Scientist: The binder covers a sheet of strands and nearby loops on 2-C-methyl-D-erythritol 2,4-cyclodiphosphate synthase from Mesotoga, a surface mixing hydrophobic and polar side chains.

The target is MRIRVGIGYDIHSIKPGDRGMYLGGVKVSDTFYLVGHSDGDALCHAIVDAILGSTSSGNIGISFPEDEKNRDRRSIEFLMEVAESIRGRWRILNVDAVVVIEKVRLAGFVSSITENVARALGIESEQVNVKPKSGNGSSPGFVQVHAVCLLEKVG

The starting binder, with 67 residues and two helices, is SGGFSSEEIEQMIQHYEAWIEPLESVVERAERLLEREGNNDEDIKEAIEQLREMVEELEEMIEALEN

Predicted structure:
């Protein structure tokens, strides 16, 4: 199969607090944070799952188990590792994600998020598209991320 | 109790809608790859067709939930 498509979905509760909210490795809030064992970065998590699913390499829970060695890791590190794991076998053509979030406005962060994700994956910013949406009242206490990726076989 | 509440239906619609733009982006990128290959790669053509069918199915499910 010359091309592969992967999908990833993640959801995290939003809580008030000063731990910082991270999406795509970018701090987008000082007054809310995402609940999780790592930094709760739902965007990184969804993209990792999309890439792993596209290569038949399992999912984020198999590759990055919730154990002591992964407890305090930044989710952006998972992006860098999954990109490295496919190097030489697969090339990422693009990544596209919708981020549904109502408590924090992401418009001013989209360029930074896009650049940071692209850098972590080792691809160009033009290959990454991140679209925030409000969810029209359907996601008042959660962030949801729907990610899709397209990969091409190397060689 | 039977059926879904109006809030549950809205959440389902939002969930399905959130897939459409990412899927269409991947279709567009795959179409550009096919053009670069001179429109001759049957694996890419089949993948595009399957992706378009997924989008169509999502749109049909959304329409059914809205009516």
């Amino acid at each position: 199969m010359r091309i592969r498509v992967g999908i990833g979905y993640d959801i995290h509760s939003i809580k008030p607090g000063d731990r910082g909210m991270y999406l795509g490795g970018v701090k987008v809030s000082d007054t809310f944070y995402l609940v999780g064992h790592s930094d709760g970065d739902a965007l990184c998590h969804a993209i990792v799952d999309a890439i792993l699913g596209s290569t038949s390499s399992g999912n984020i829970g198999i590759s990055f188990p919730e154990d002591e060695k992964n407890r305090d890791r930044r989710s952006i590190e998972f992006l860098m590792e999954v990109a490295e794991s496919i190097r030489g076998r697969w090339r990422i053509l693009n990544v596209d994600a919708v981020v549904v979030i109502e408590k924090v406005r992401l418009a001013g962060f989209v360029s930074s998020i896009t650049e940071n994700v692209a850098r972590a994956l080792g691809i160009e910013s033009e290959q990454v598209n991140v679209k925030p949406k409000s969810g029209n009242g359907s996601s008042p206490g959660f962030v949801q991320v729907h990610a899709v990726c397209l990969l091409e076989k190397v060689g | 109790s039977g059926g879904f509440s109006s809030e549950e239906i809205e959440q389902m619609i939002q969930h399905y809608e959130a897939w459409i733009e990412p899927l269409e982006s991947v279709v567009e990128r795959a179409e550009r790859l096919l053009e670069r290959e001179g429109n001759n790669d049957e694996d890419i053509k089949e993948a595009i067709e399957q992706l378009r069918e997924m989008v169509e199915e999502l749109e049909e499910m959304i329409e059914a939930l809205e009516n």

Colleague: All structures and binding outcomes here are computed, not measured. Each step makes substitutions in the binder and is compared with the running best.

Scientist: Take p.Pro22Ala. In helix 1, Pro22 rests on the target's Asp96, Ala97, Val98 and Val148. What's the verdict?

Colleague: Unfavourable; predicted binding goes down, so it is dropped. Alanine only grazes the sheet, and binder Glu21 loses its salt bridge to target Lys131, though neither need be the cause.

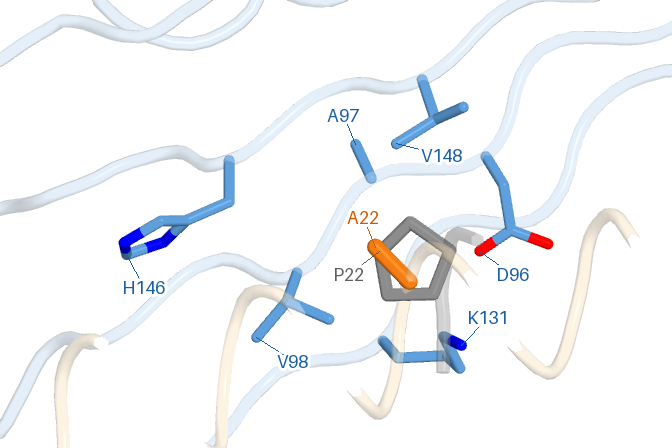
p.Pro22Ala near Asp96, Val98 and Val148, with the old side chain gray, the new orange and target residues blue. Dashes in these pictures mark polar contacts in a single prediction; the text goes by what most predictions agree on, which may be fewer bonds.

Scientist: In helix 1, Val26 contacts the target's Val5, Val148, Cys149 and Leu150. Is p.Val26Thr a gain, a loss or neutral?

Colleague: A large predicted gain, and the new running best. Threonine still meets Val148 and Leu150 and hydrogen-bonds to target Asn94. Valine's shape with a hydroxyl probably suits this border between hydrophobic and polar surface.

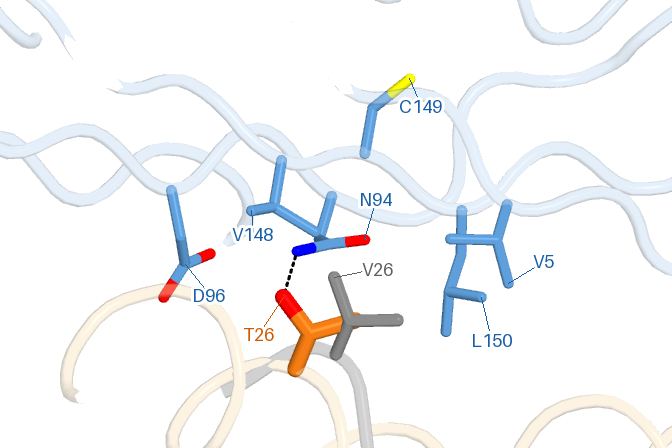
p.Val26Thr with Asn94, Val148 and Leu150.

Scientist: Leu51, in helix 2, lies against target Val5. Hypothetically, would the binder do worse with p.Leu51Tyr, or better?

Colleague: Much worse, the predictions say, with no reliable placement of the binder. The ring may be too bulky there.

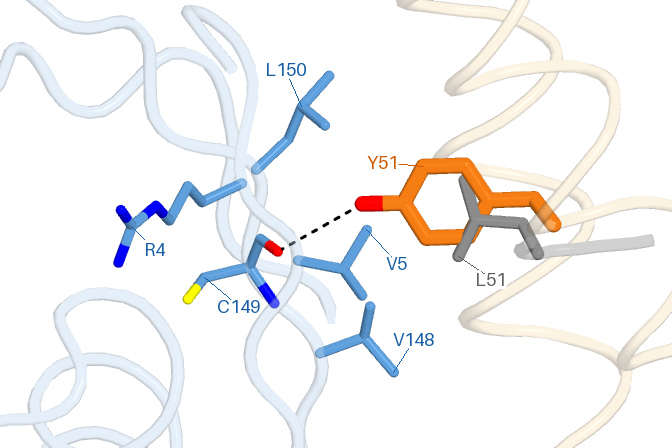
p.Leu51Tyr with Val5 and Leu150.

Scientist: Binder Ala18, Leu23 and Asp43 touch the target's His146, Val148 and Arg2, respectively. Do p.Ala18Leu, p.Leu23Glu and p.Asp43Asn together do anything?

Colleague: Yes, they sharply weaken predicted binding, and the binder's position becomes uncertain. Crowding at 18 or charge beside Val148 could be responsible.

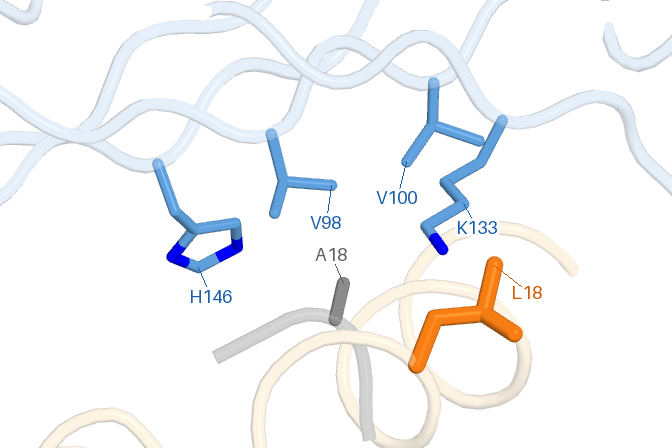
p.Ala18Leu with Val98 and His146.

Scientist: Next come p.Ala18Asp, p.Arg29Asp and p.Ala47Lys. Ala18 meets target His146 and Ala47 target Ile3, while Arg29 pairs with target Asp96 and hydrogen-bonds to Glu126's backbone. Your verdict?

Colleague: Strongly unfavourable; predicted binding falls, with no dependable pose. Aspartate at 29 might repel Asp96, but both alanines also become charged, so the cause is unresolved.

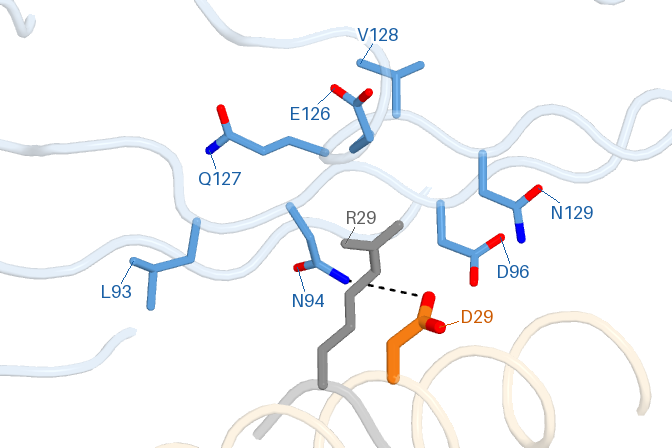
p.Arg29Asp with Asn94, Asp96 and Glu126.

Scientist: How would you label p.Thr26Ala with p.Ile44Leu and p.Gln50Glu? Thr26 engages the target's Asn94, Val148 and Leu150; in helix 2, Ile44 touches target Ile3 and Gln50 target Val5.

Colleague: A large predicted loss. Leu44 and Glu50 keep those contacts, but Ala26 lacks the hydroxyl and hardly reaches the sheet. That is suggestive, though not tested alone.

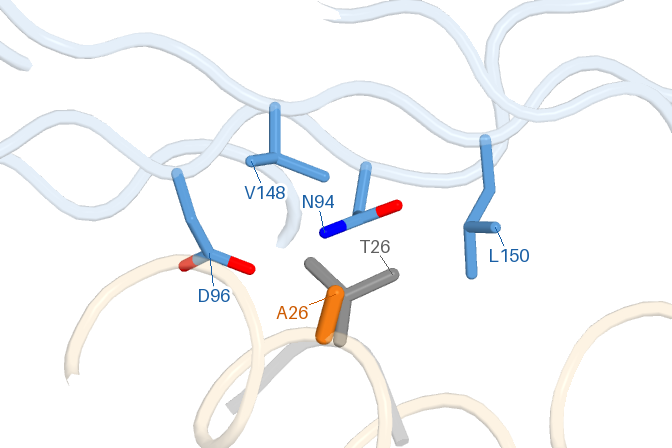
p.Thr26Ala with Asn94, Val148 and Leu150.

Scientist: Binder Gln14 touches target Ser138, Trp19 spans the target's Ile7, Gly8, Tyr9, His146 and Val148, and Pro22 sits on the sheet. Better or worse with p.Gln14Asn, p.Trp19Leu and p.Pro22Leu?

Colleague: Far worse in the model, which finds no convincing arrangement. Leucine may cover too little at 19 or take too much room at 22.

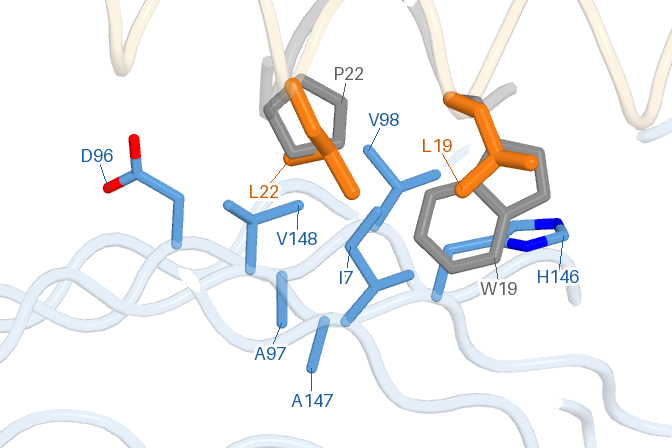
p.Pro22Leu and p.Trp19Leu with Ile7, Val98 and Val148.

Scientist: Do p.Trp19Tyr, p.Pro22Arg and p.Asp41Leu change anything? The first two replace those same sheet-facing residues; Asp41, in the binder's loop, has no stable contact.

Colleague: Yes, predicted binding weakens greatly, without a trustworthy pose. Perhaps tyrosine cannot stand in for tryptophan, or arginine cannot fit against the sheet.

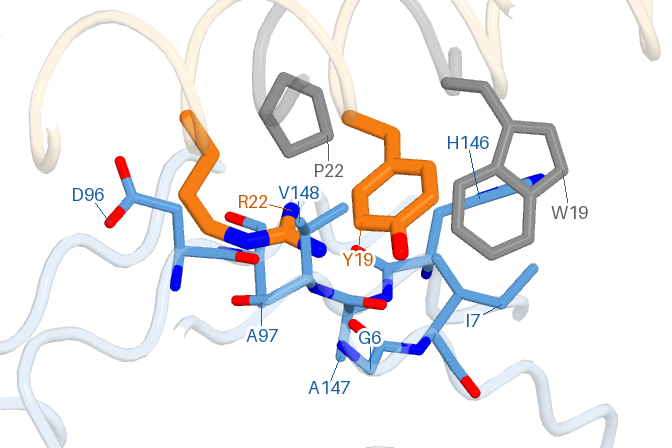
p.Trp19Tyr and p.Pro22Arg laid onto the earlier design's pose, with Ile7, Asp96 and Val148.

Scientist: Leu23, in helix 1, leans on target Val148. Your verdict on p.Leu23Ile?

Colleague: Neutral; predicted binding is flat, and leucine stays. Isoleucine just brushes Val148, so close packing here seems dispensable.

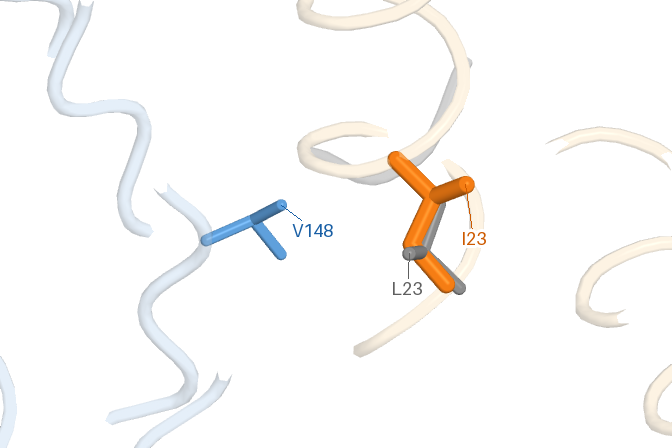
p.Leu23Ile with Val148.

Scientist: Gain, loss or neutral for p.Thr26Ser, p.Leu51Met and p.Met54Phe? Thr26 has its hydrogen bond and packing, Leu51 meets target Val5, and Met54 has no regular partner.

Colleague: A large predicted loss. Ser26 hydrogen-bonds to the target's Asn94 and Asp96 but loses Val148 and Leu150. Met51 adds target Leu150, and Phe54 reaches target Ile7. Threonine's methyl may matter, or the helix 2 changes may disturb the fit.

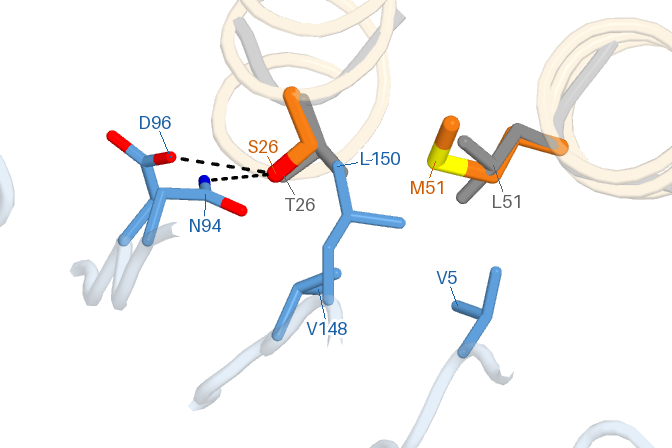
p.Thr26Ser and p.Leu51Met with Val5, Asn94, Asp96 and Leu150.

Scientist: Ala18, in helix 1, rests on target His146. Would p.Ala18Gly be better or worse?

Colleague: It is predicted to be worse, so alanine stays. Glycine scarcely touches His146 or Val98, and binder Thr26 loses its bond to target Asn94. The methyl probably fills a small space and steadies the helix.

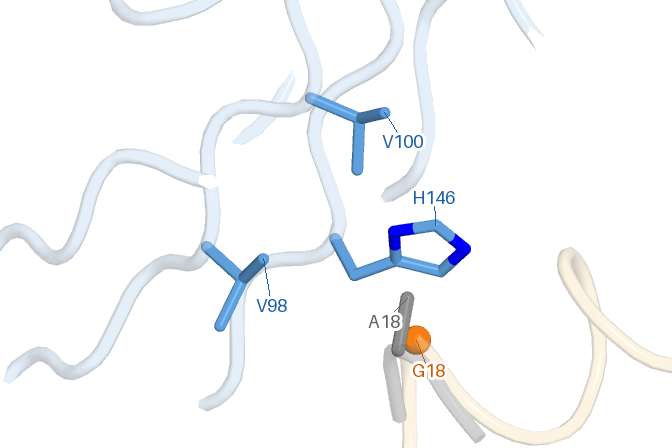
p.Ala18Gly with Val98 and His146.

Scientist: Now p.Pro22Ala comes with Thr26 in place, where Pro22 contacts the target's Asp96, Val98 and Val148. Does it do anything?

Colleague: Yes, it strengthens predicted binding and becomes the running best. Alanine again makes only light contact. Binder Ser25 gains a hydrogen bond to target Asn129, and Thr26 trades its Asn94 bond for a backbone-mediated one with Asp96. Removing proline may let the helix settle in a way that helps only alongside threonine.

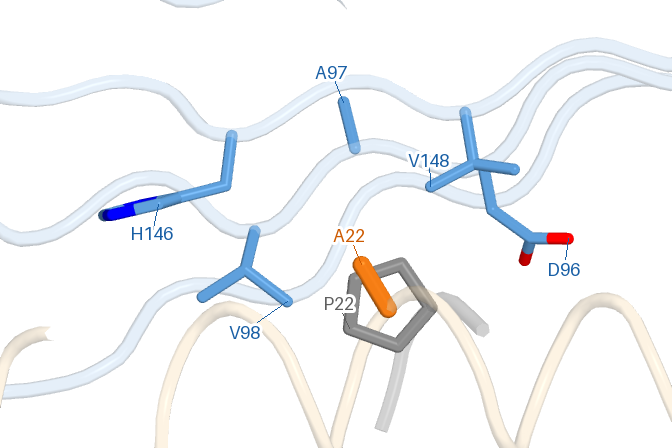
p.Pro22Ala with Asp96, Val98 and Val148.

Scientist: Your verdict on p.Trp19Val, p.Ser25Thr and p.Asp43Gln? Trp19 covers its broad patch, Ser25 hydrogen-bonds to the target's Asp96 and Asn129, and Asp43 pairs with target Arg2.

Colleague: Very unfavourable; predicted binding drops, and no pose is credible. Every replacement of Trp19 has fared badly, suggesting its large ring matters, but each came with other substitutions.

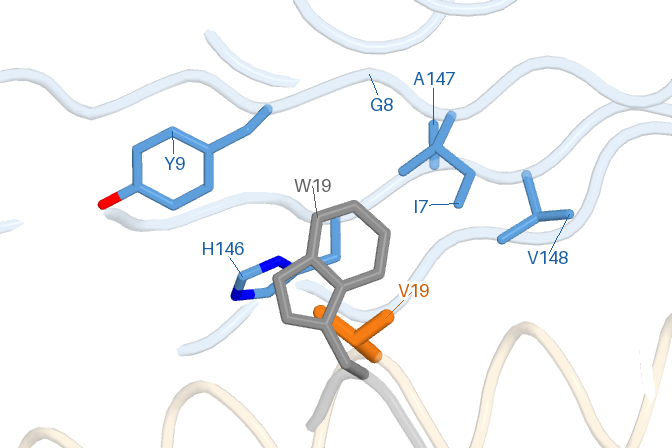
p.Trp19Val with Ile7, Tyr9, His146 and Val148.

Scientist: In helix 1, His15 contacts the target's Tyr9 and His146, hydrogen-bonding to the latter. How would you label p.His15Tyr?

Colleague: A large predicted loss. Tyrosine keeps His146 but loses Tyr9, and binder residues 14, 18 and 19 each shed a contact. With these neighbours, the larger ring may nudge the helix away.

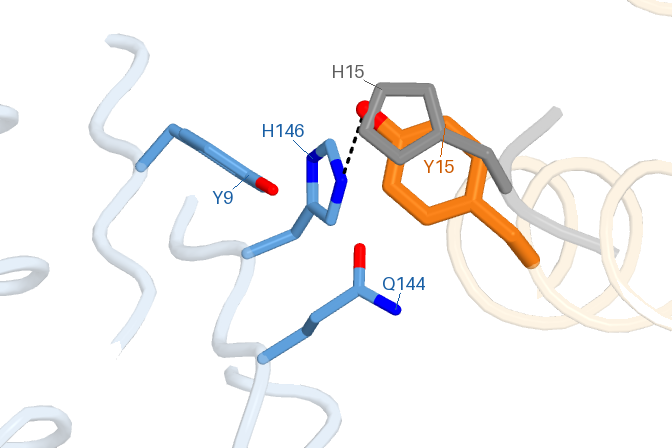
p.His15Tyr with Tyr9 and His146.

Scientist: Gln14 lies against the target loop at Gly135 and Ser138. Better or worse with p.Gln14Asn?

Colleague: Neither, by prediction, so it isn't kept. Asparagine hydrogen-bonds to Ser138 and Gly135's backbone without evident benefit, perhaps because water serves these groups equally well.

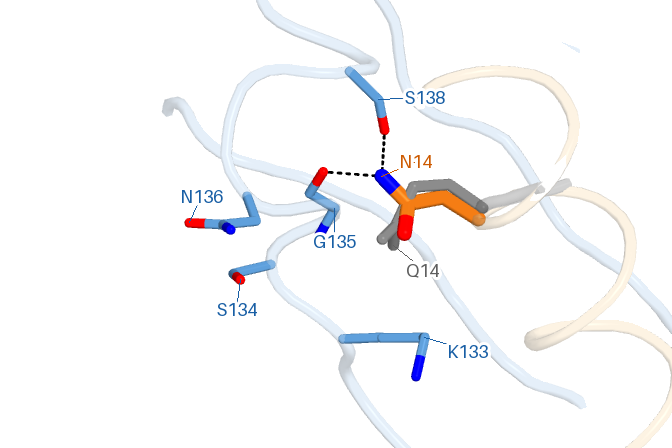
p.Gln14Asn with Gly135 and Ser138.

Scientist: Do p.Gln14Ile, p.His15Tyr and p.Glu21Met together affect binding? Gln14 and His15 have the contacts just described; Glu21 touches the target's Val98 and Lys131 and pairs with Lys133.

Colleague: Yes, they strengthen predicted binding, giving a new running best. On the target, Ile14 meets Val100, Lys133 and Gly135; Tyr15 meets Tyr9 and His146; and Met21 lies along Val98, Lys131 and Lys133. Binder Glu17 takes over the Lys133 salt bridge, while Glu10 and Gln11 hydrogen-bond to the target loop. Added hydrophobic packing may accommodate the tyrosine, but no single substitution earns the credit.

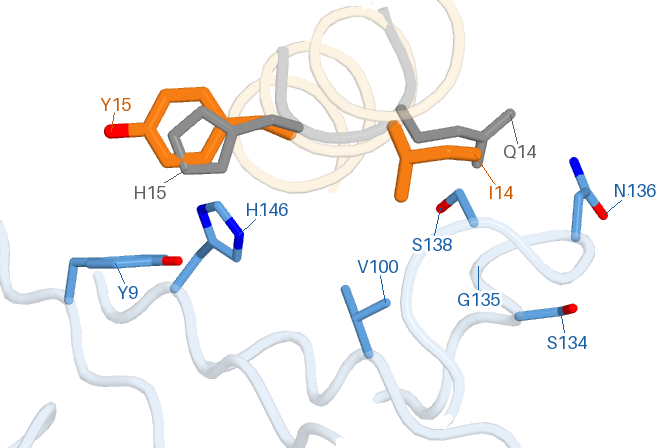
p.Gln14Ile and p.His15Tyr with Tyr9, Val100, Gly135 and His146.

Scientist: Binder Arg52, Glu66 and Asn67 have no lasting target contacts. Your verdict on p.Arg52Gln, p.Glu66Arg and p.Asn67Ser?

Colleague: Neutral; predicted binding is flat, and they are dropped. The replacements also stay clear of the target, which probably explains it, although binder Ile14 loses touch with target Val100.

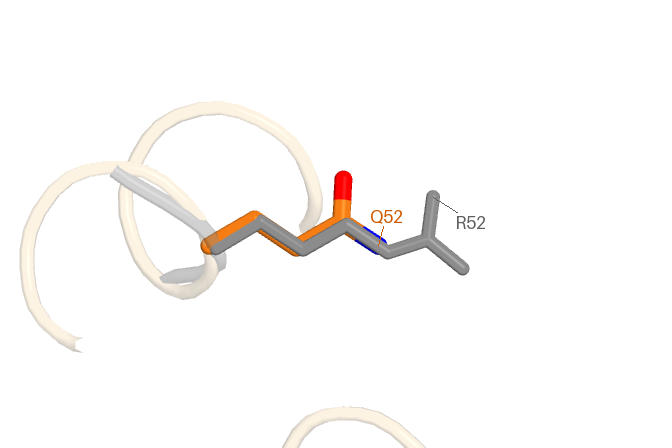
p.Arg52Gln, with no target residue close enough to draw.

Scientist: Which design comes out best overall?

Colleague: The one carrying p.Gln14Ile, p.His15Tyr, p.Glu21Met, p.Pro22Ala and p.Val26Thr. It is predicted to bind far better than the start, with a confidently modelled interface.

Its sequence is SGGFSSEEIEQMIIYYEAWIMALESTVERAERLLEREGNNDEDIKEAIEQLREMVEELEEMIEALEN

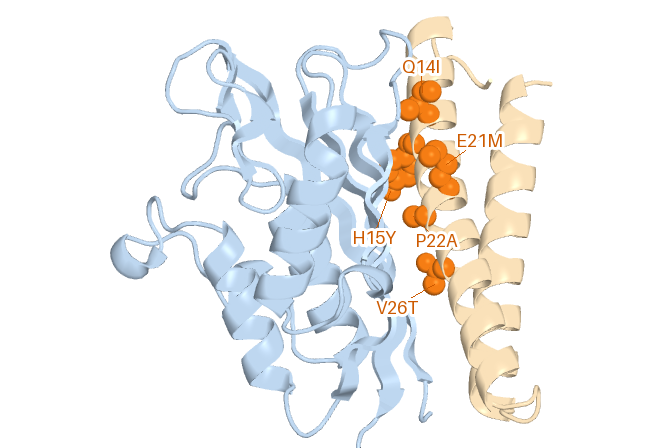
The final complex, with the target pale blue, the binder pale orange and side chains that differ from the start as orange spheres.

Scientist: So what does this target want from a binder?

Colleague: The predictions favor helix 1 lying across the sheet, with Trp19 covering the target's Ile7, Tyr9, His146 and Val148, and a small alanine at 18. Threonine at 26 offers packing to target Val148 and Leu150 and hydrogen bonding to Asp96. Alanine at 22 is favored with that threonine, and Tyr15 in company with hydrophobic Ile14 and Met21.

Around the edges, binder Ser25 and Arg29 hydrogen-bond to target Asp96 and Asn94, Glu17 pairs with target Lys133, and Asp41 and Asp43 with target Arg2. In helix 2, Ile44 and Ala47 cover target Ile3, and Leu51 covers Val5.

The predictions argue against glycine at 18, tyrosine at 51 and Tyr15 on its own. Less certainly, since those substitutions came in groups, they discourage shrinking Trp19 or Thr26, reversing Arg29's charge, or putting bulk or charge at 18, 22 or 47.